# Varying a minibinder against a Spirosoma histidine kinase

The target is a histidine kinase from Spirosoma.

Target sequence: MAFHSPTGLGQSDEPTVWVVDDDEDDRLFISSAFEDIQCPVSVLALADGDQLLPKLASCQKLPRLILLDINMRRQNGFDTLTQLRSTPTFAHLPVVMLTTSSDSCDLQRSLALGANQFMTKPANYNQLVMLAQGLTEQWALA

Starting binder sequence: MNLEELFRAARETIRFFEELIEAFERGGYGGKERRYLFLSLRYAIRRLKYLMRKIEEEMERERRRQ

The two are predicted to dock like this:
């Protein structure tokens, strides 16, 4: 009998979603939201924007989606996005900005720098879970 | 964000707290349900603190325009 792969219930050996956010609570909330959807998705969380490219270069499997915060102390999200888009090996990776900002200038700048979407962090945790569910469906993260 | 948008965001947050309180009062809580509730409360508190900060910044700007 042919051996089938294990179930998809939290058994992704490599996370398909990477979160780059220097706020420890936001990393916890976002990771937890992806665990609380119907088909849980493992998340790799990075605390600094300047760690994104080195981590991508050292990993064998690339993420299907990067969630990128804007306001980070070491390297902000705009600089991180610019650096990613200027690195040919990784320039195609989908990036959704997920940030506290609802400023139209931040939205316009994000899109101009090559973000695929710009989303404001929701008002409550249930909405964050629904956002994670929607992203999982849109980007086939499960 | 203008004051009207901040007021609406704060009101939505208060309504969410009220819903959490009702859920707590109705249900017993296991470990997973309790974890979800506490994540929800931590998130809501952080959002409220953010909104209060933005309101304070706007009030400070209005004072300086005198």
């Amino acid at each position: 009998m042919a051996f089938h792969s294990p179930t998809g219930l939290g058994q992704s050996d490599e996370p398909t979603v990477w979160v780059v956010d220097d706020d420890e609570d936001d990393r916890l909330f976002i990771s937890s939201a992806f665990e609380d959807i119907q088909c849980p998705v493992s998340v790799l969380a990075l605390a600094d924007g300047d760690q994104l490219l080195p981590k991508l270069a050292s990993c064998q499997k690339l993420p299907r989606l990067i969630l990128l915060d804007i306001n980070m102390r070491r390297q902000n999200g705009f600089d991180t996005l610019t650096q990613l888009r200027s690195t040919p090996t990784f320039a195609h990776l989908p990036v959704v900005m997920l940030t506290t900002s609802s400023d139209s200038c931040d939205l316009q700048r994000s899109l101009a720098l090559g973000a695929n979407q710009f989303m404001t962090k929701p008002a409550n945790y249930n909405q964050l879970v629904m956002l994670a569910q929607g992203l999982t469906e849109q980007w086939a993260l499960a | 964000m203008n004051l009207e948008e901040l007021f609406r965001a704060a009101r939505e947050t208060i309504r969410f707290f009220e819903e959490l309180i009702e859920a707590f009062e109705r249900g017993g809580y296991g470990g997973k349900e309790r974890r979800y509730l506490f994540l929800s409360l931590r998130y809501a508190i952080r959002r409220l603190k953010y909104l209060m900060r933005k309101i304070e910044e706007e009030m400070e700007r209005e004072r300086r325009r005198q």

Every structure and binding outcome described here is a computational prediction, not a measurement.

Trial 1. We begin with Y43->L in the binder's second helix. The tyrosine lies against target residues F29, P122, A123, N124, Y125 and L128, and hydrogen-bonds to the backbone of P122. Basically, this mutation pushes predicted binding sharply downward, so the starting design remains the parent sequence, on which further mutations are made. The variant cannot be placed reliably on the target. Leucine is hydrophobic, but probably cannot replace the broad ring and its hydrogen-bonding hydroxyl.

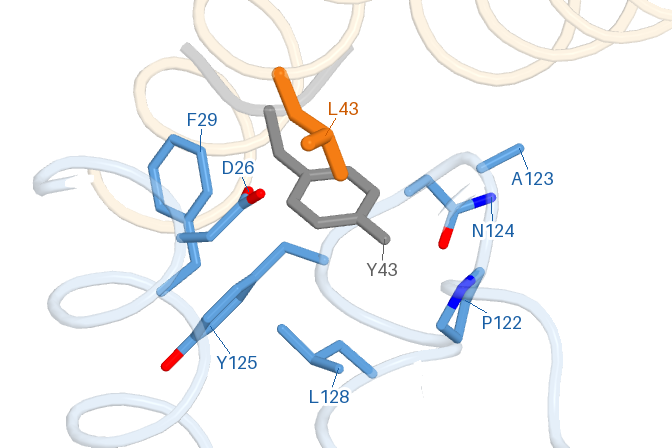
Y43->L, with the old side chain in gray, the new one in orange, and target residues including F29, P122 and Y125 in blue. Throughout, dashed lines are the polar contacts of just the one model drawn; only those that persist from model to model count as bonds in the text.

Trial 2. F16->W/R46->G alters both helices. Binder F16, in the first, has no lasting target contact, while R46 forms salt bridges with the target's D23, D25 and D26 and leans on F29. Applied to this binder, the pair is predicted to be roughly neutral for binding, and it is not kept. W16 reaches target N124, while G46 holds none of the arginine's contacts. A gain may offset a loss, or both mutations may matter little.

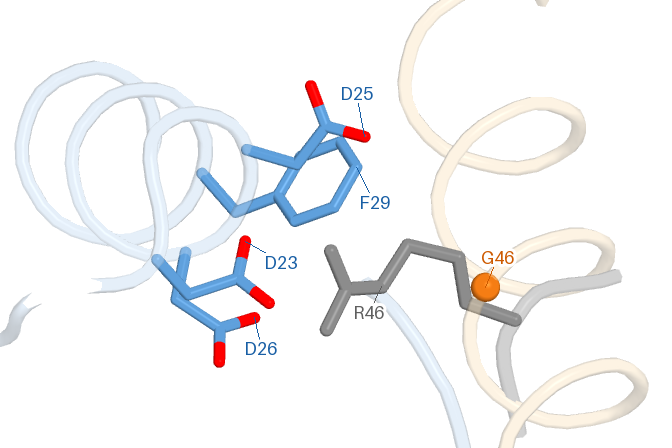
R46->G beside target D23, D25, D26 and F29.

Trial 3. R42->E reverses the charge of a second-helix residue that pairs with target D25 and rests on F29. Benchmarked against the parent sequence, the variant ranks lower for predicted binding and is dropped. No dependable bound arrangement emerges. A likely cause is repulsion between the new glutamate and the target's acidic patch around D25.

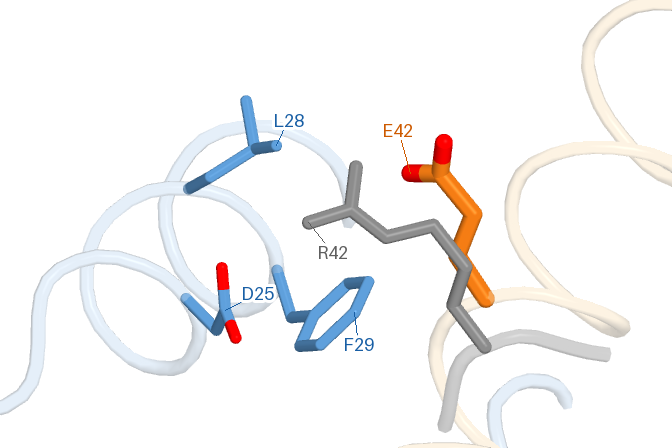
R42->E near target D25, L28 and F29.

Trial 4. R35->A shortens a second-helix arginine that hydrogen-bonds to S32 and forms a salt bridge with E35, both on a target helix. The mutation drives computed binding far downward and is set aside. The binder's placement becomes uncertain. Alanine can make neither polar interaction, which suggests that these help anchor this end of the interface.

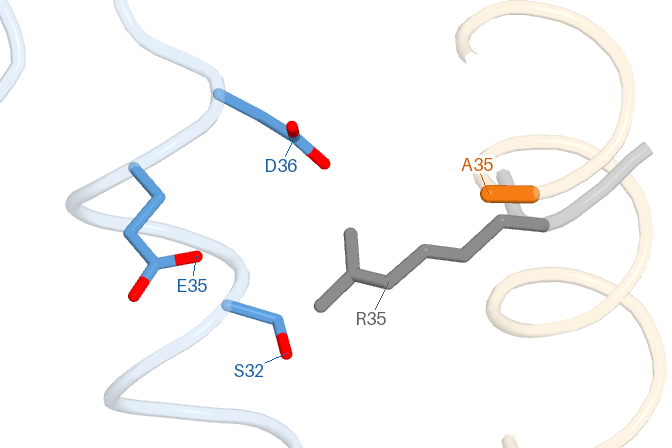
R35->A with target S32, E35 and D36.

Trial 5. Y43->E puts an acid in place of the ring seated among target F29, Y125, L128 and the loop from P122 to N124. In this binder, it is predicted to be highly detrimental to binding, and the tyrosine stays. There is no trustworthy complex to inspect, but burying a charge against this largely nonpolar surface is probably costly, on top of losing the ring.

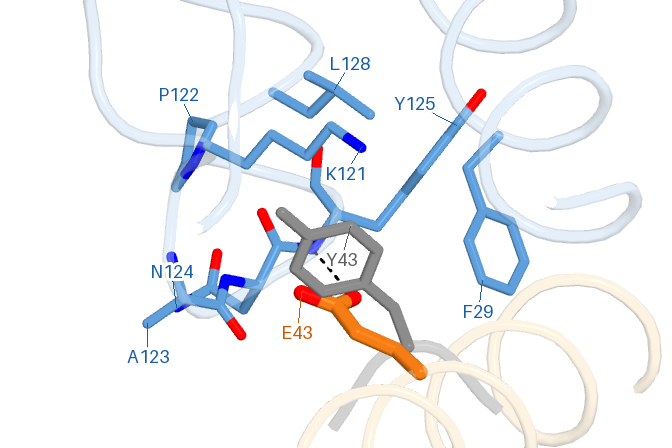
Y43->E among target residues including F29, P122, Y125 and L128.

Trial 6. R35->K/Y43->L changes both the arginine that engages target S32 and E35 and the tyrosine that bonds to the P122 backbone. Compared with the parent sequence, the variant ranks far lower for modelled binding and is discarded. Its contacts cannot be assigned with confidence. Y43->L alone already produces a large drop, so we cannot tell whether lysine can stand in at binder position 35.

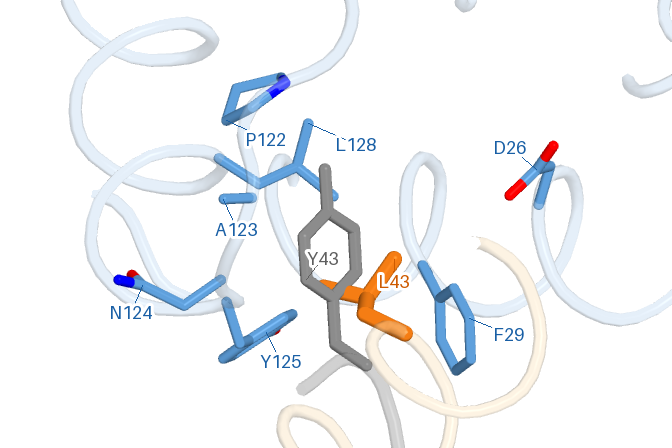
Y43->L, one of the paired mutations, near target F29, P122 and Y125.

Trial 7. S40->M/Y43->I enlarges a second-helix serine that only grazes target Y125 and replaces the ring lying against F29 and the P122 loop. Together, the mutations push expected binding steeply downward, and neither is retained. The binder finds no well-defined position. Losing the tyrosine could account for this, as in the earlier trials, leaving the effect of methionine unknown.

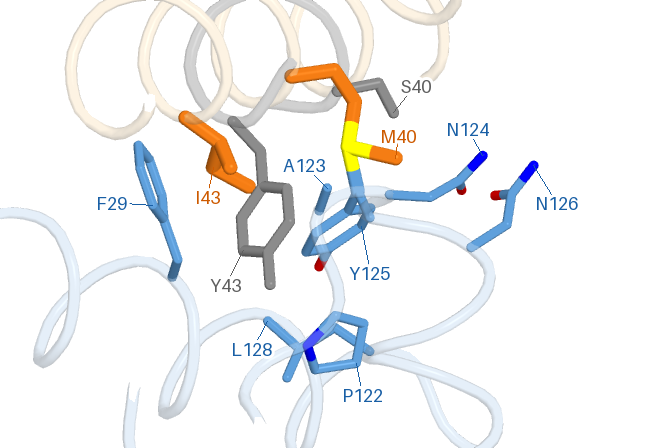
S40->M/Y43->I with target residues including F29, P122, Y125 and N126.

Trial 8. R35->Q offers a neutral, polar side chain where arginine meets target S32 and E35. Applied to the parent sequence, it is predicted to be detrimental to binding and is not adopted. The bound geometry is again uncertain, although the penalty is smaller than with alanine. Glutamine may preserve some hydrogen bonding while lacking the charge and reach for the salt bridge.

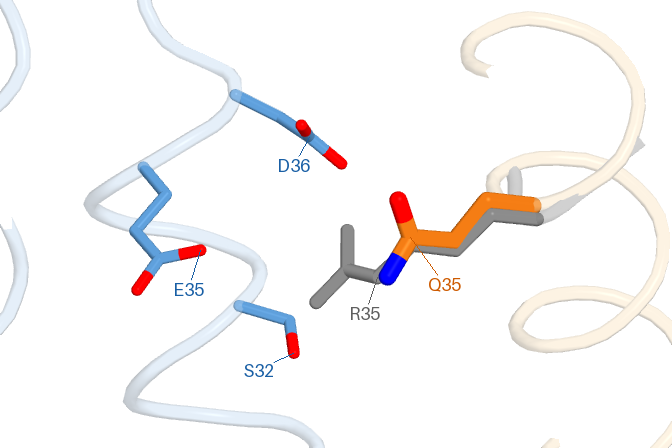
R35->Q facing target S32, E35 and D36.

Trial 9. Y43->V places a small, branched side chain where tyrosine spans target F29, the P122 loop, Y125 and L128. Set against the parent sequence, this variant ranks much lower for predicted binding and is left behind. No convincing complex forms in the model. Valine is probably too short to fill the site, cannot supply the hydrogen bond, and is less suited to a helix.

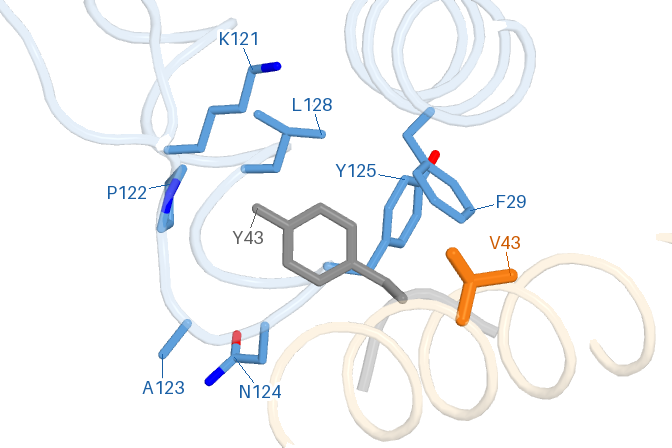
Y43->V laid onto the earlier design's pose, near target F29, P122 and Y125.

Trial 10. R46->K keeps the positive charge at the second-helix position that contacts target D23, D25, D26 and F29. Basically, the mutation pushes predicted binding upward, and this variant becomes the parent sequence. Lysine keeps the salt bridges to D23 and D25 and still lies against D25 and F29, but does not pair with D26. The contacts alone do not explain the gain; the slimmer side chain may fit the acidic patch more easily.

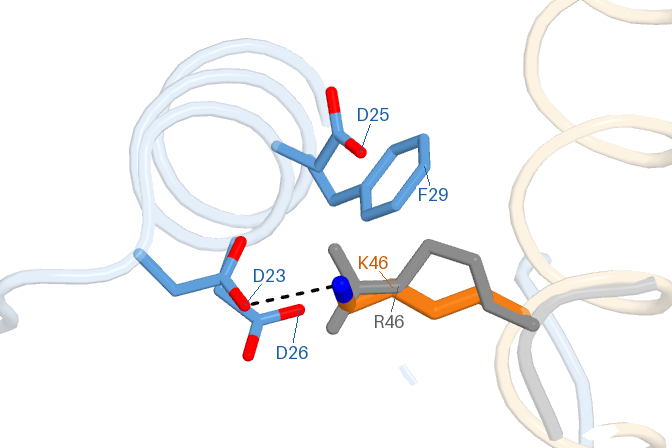
R46->K at target D23, D25, D26 and F29.

Trial 11. L39->W enlarges a second-helix leucine nestled among target L28, F29, S32 and Y125. For this binder, the mutation is predicted to be severely detrimental to binding, so leucine is retained. The variant has no reliable placement. Leucine appears to occupy a snug space between target helices, where a bulky indole could hold the two proteins apart.

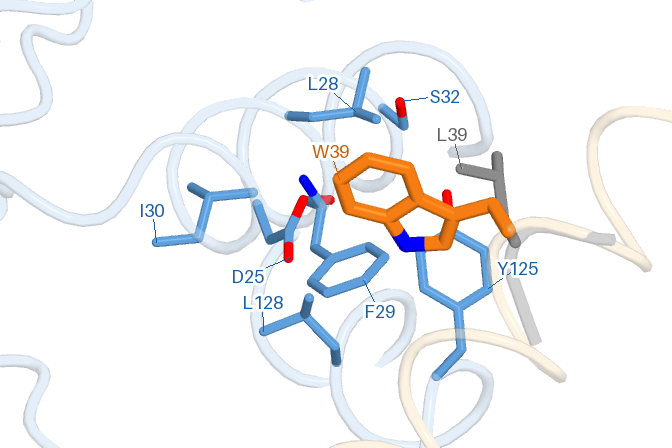
L39->W laid onto the earlier design's pose, among target residues including L28, F29, S32 and Y125.

Trial 12. R42->L removes the charge from the binder residue that bridges to target D25 and touches F29. Benchmarked against the parent sequence, it ranks about equally for computed binding and is not carried forward. Leucine keeps the F29 contact without the salt bridge, and binder Y50 loses its contact with target T100. Read alongside R42->E, this suggests that positive charge is dispensable here, while negative charge is unwelcome.

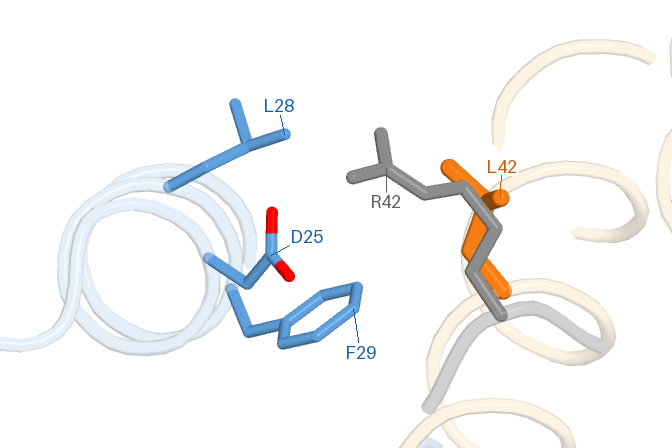
R42->L beside target D25, L28 and F29.

Trial 13. E12->K/R42->L combines a charge reversal in the first helix, where E12 has no persistent target contact, with the same replacement of the arginine next to target D25 and F29. The pair moves predicted binding essentially nowhere, and the parent sequence stands. K12 also stays clear of the target, and L42 again rests on F29. Since R42->L is neutral alone, the charge at binder position 12 seems to matter little.

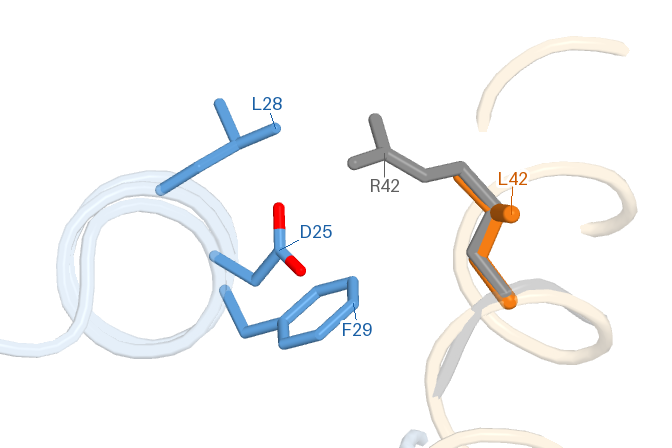
R42->L, one of the paired mutations, with target D25, L28 and F29.

Trial 14. Y43->V is now made in the parent sequence carrying K46, where the tyrosine still lies against target F29 and Y125 and bonds to the P122 backbone. In this background, the mutation is predicted to be strongly detrimental to binding and is rejected. The complex is poorly defined once more. The benefit of K46 apparently cannot make up for the missing tyrosine.

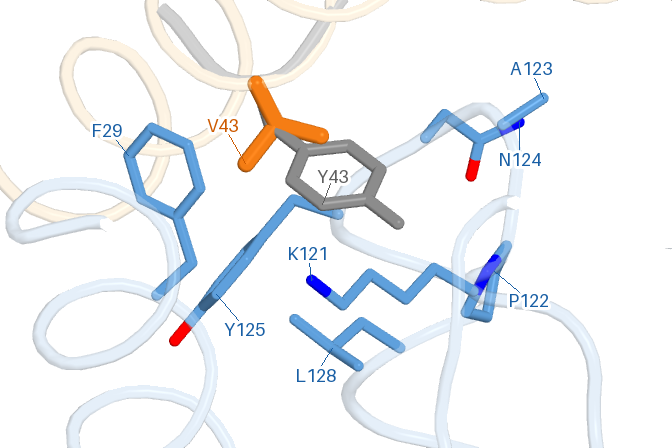
Y43->V with target residues including F29, P122, Y125 and L128.

Trial 15. R47->Y replaces a second-helix arginine that only brushes the target's loop residues T100, K121, P122 and A123. Relative to the parent sequence, the variant ranks higher for predicted binding, so Y47 is carried forward with K46. The ring settles against target A123, and binder K46 trades its salt bridge with D25 for one with D26. Firmer packing on the loop may be responsible, perhaps helped by removing a positive charge near target K121.

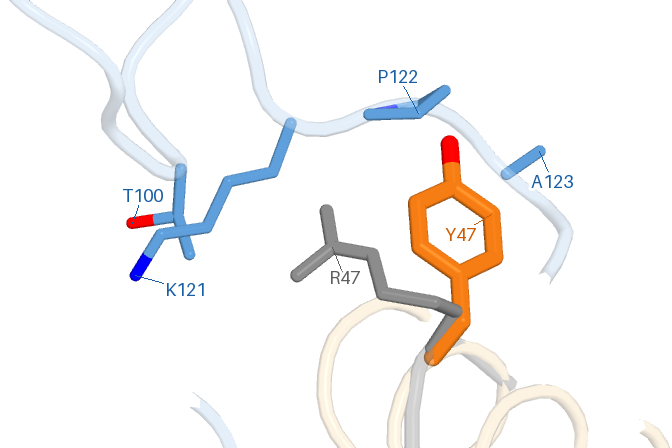
R47->Y next to target T100, K121, P122 and A123.

Trial 16. F16->E/F17->I replaces neighboring phenylalanines in the first helix, neither in steady contact with the target. Together they push modelled binding far upward, and both join the parent sequence. E16 only skims target N124, and I17 makes no lasting contact, so direct interactions do not explain the size of the gain. The pair might alter how the binder's helices sit together, but neither mutation can be credited separately.

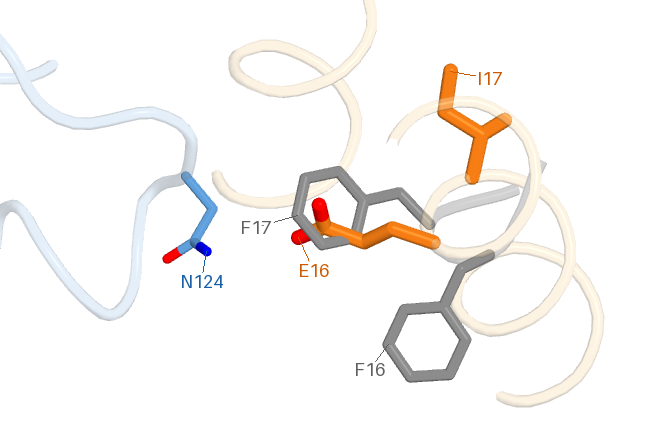
F16->E/F17->I near target N124, with the old binder laid onto the new pose.

Trial 17. M52->A trims a second-helix methionine that has no consistent contact with the target. Applied to this binder, it is predicted to be about neutral for binding, and the parent sequence keeps M52. Alanine does not engage the target either. The position probably tolerates the smaller side chain because it lies outside the interface.

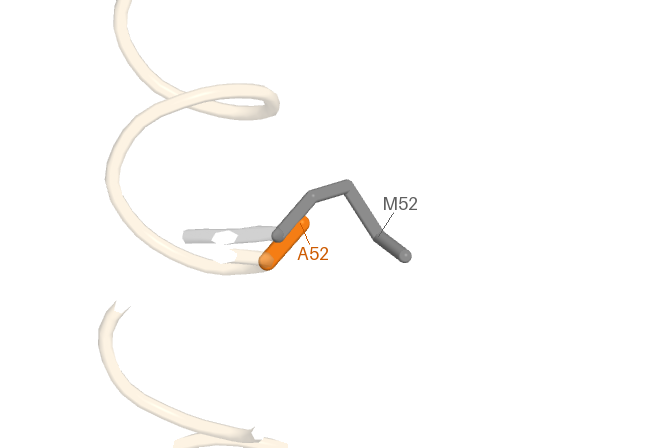
M52->A, with no target residue close enough to be drawn.

Trial 18. S40->V puts a branched, nonpolar side chain in place of the serine that lightly touches target Y125. Judged against the parent sequence, the variant ranks lower for expected binding and is not kept. Valine does press against Y125, but binder Y36 loses its contact with target V129. The extra bulk may nudge the helix, gaining one contact at the expense of a neighboring one.

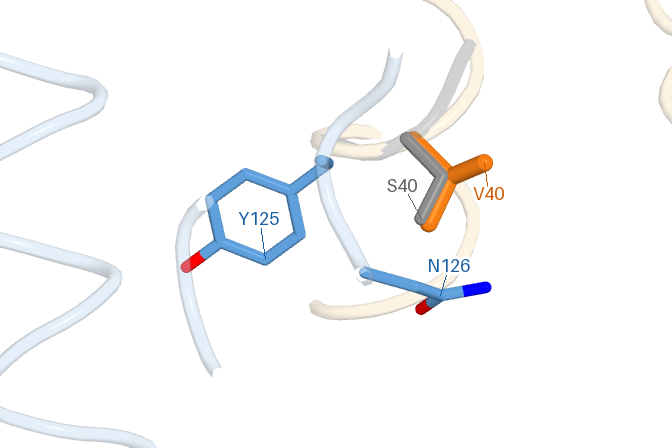
S40->V beside target Y125 and N126.

The best design overall comes from trial 16. It carries F16->E/F17->I/R46->K/R47->Y, ranks far above the start for predicted binding, and has a confidently modelled interface.

Final binder sequence: MNLEELFRAARETIREIEELIEAFERGGYGGKERRYLFLSLRYAIKYLKYLMRKIEEEMERERRRQ

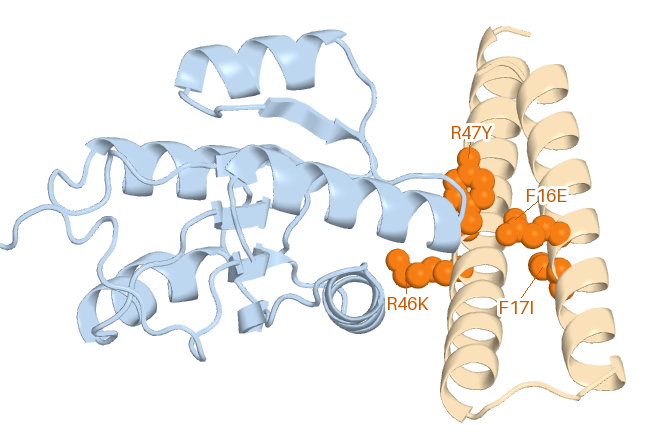
The whole final complex, with the target in pale blue, the binder in pale orange, and the side chains that differ from the start as orange spheres.

The predictions favor a binder whose second helix carries the interface, with nonpolar packing in the middle and positive charges on either side. At the center they favor tyrosine at binder position 43, covering target F29 and Y125 and hydrogen-bonding to the P122 backbone, with leucine at 39 beside it. Tyrosine at 47 extends the packing to target A123. Binder Y36 lies against target D36, Y125 and V129 and hydrogen-bonds to N126, though no trial tests it directly.

For the target's acidic residues, the predictions favor arginine at binder position 35, opposite E35, and lysine at 46, by D23, D25 and D26. Position 42 accepts arginine or leucine, both of which touch target F29. In the first helix, E16 and I17 as a pair are strongly favored over the two phenylalanines, despite hardly meeting the target.

The mutations to avoid, because they lower predicted binding, are aliphatic or acidic replacements of Y43, tryptophan at 39, alanine or glutamine at 35, glutamate at 42, and valine in place of the small serine at 40.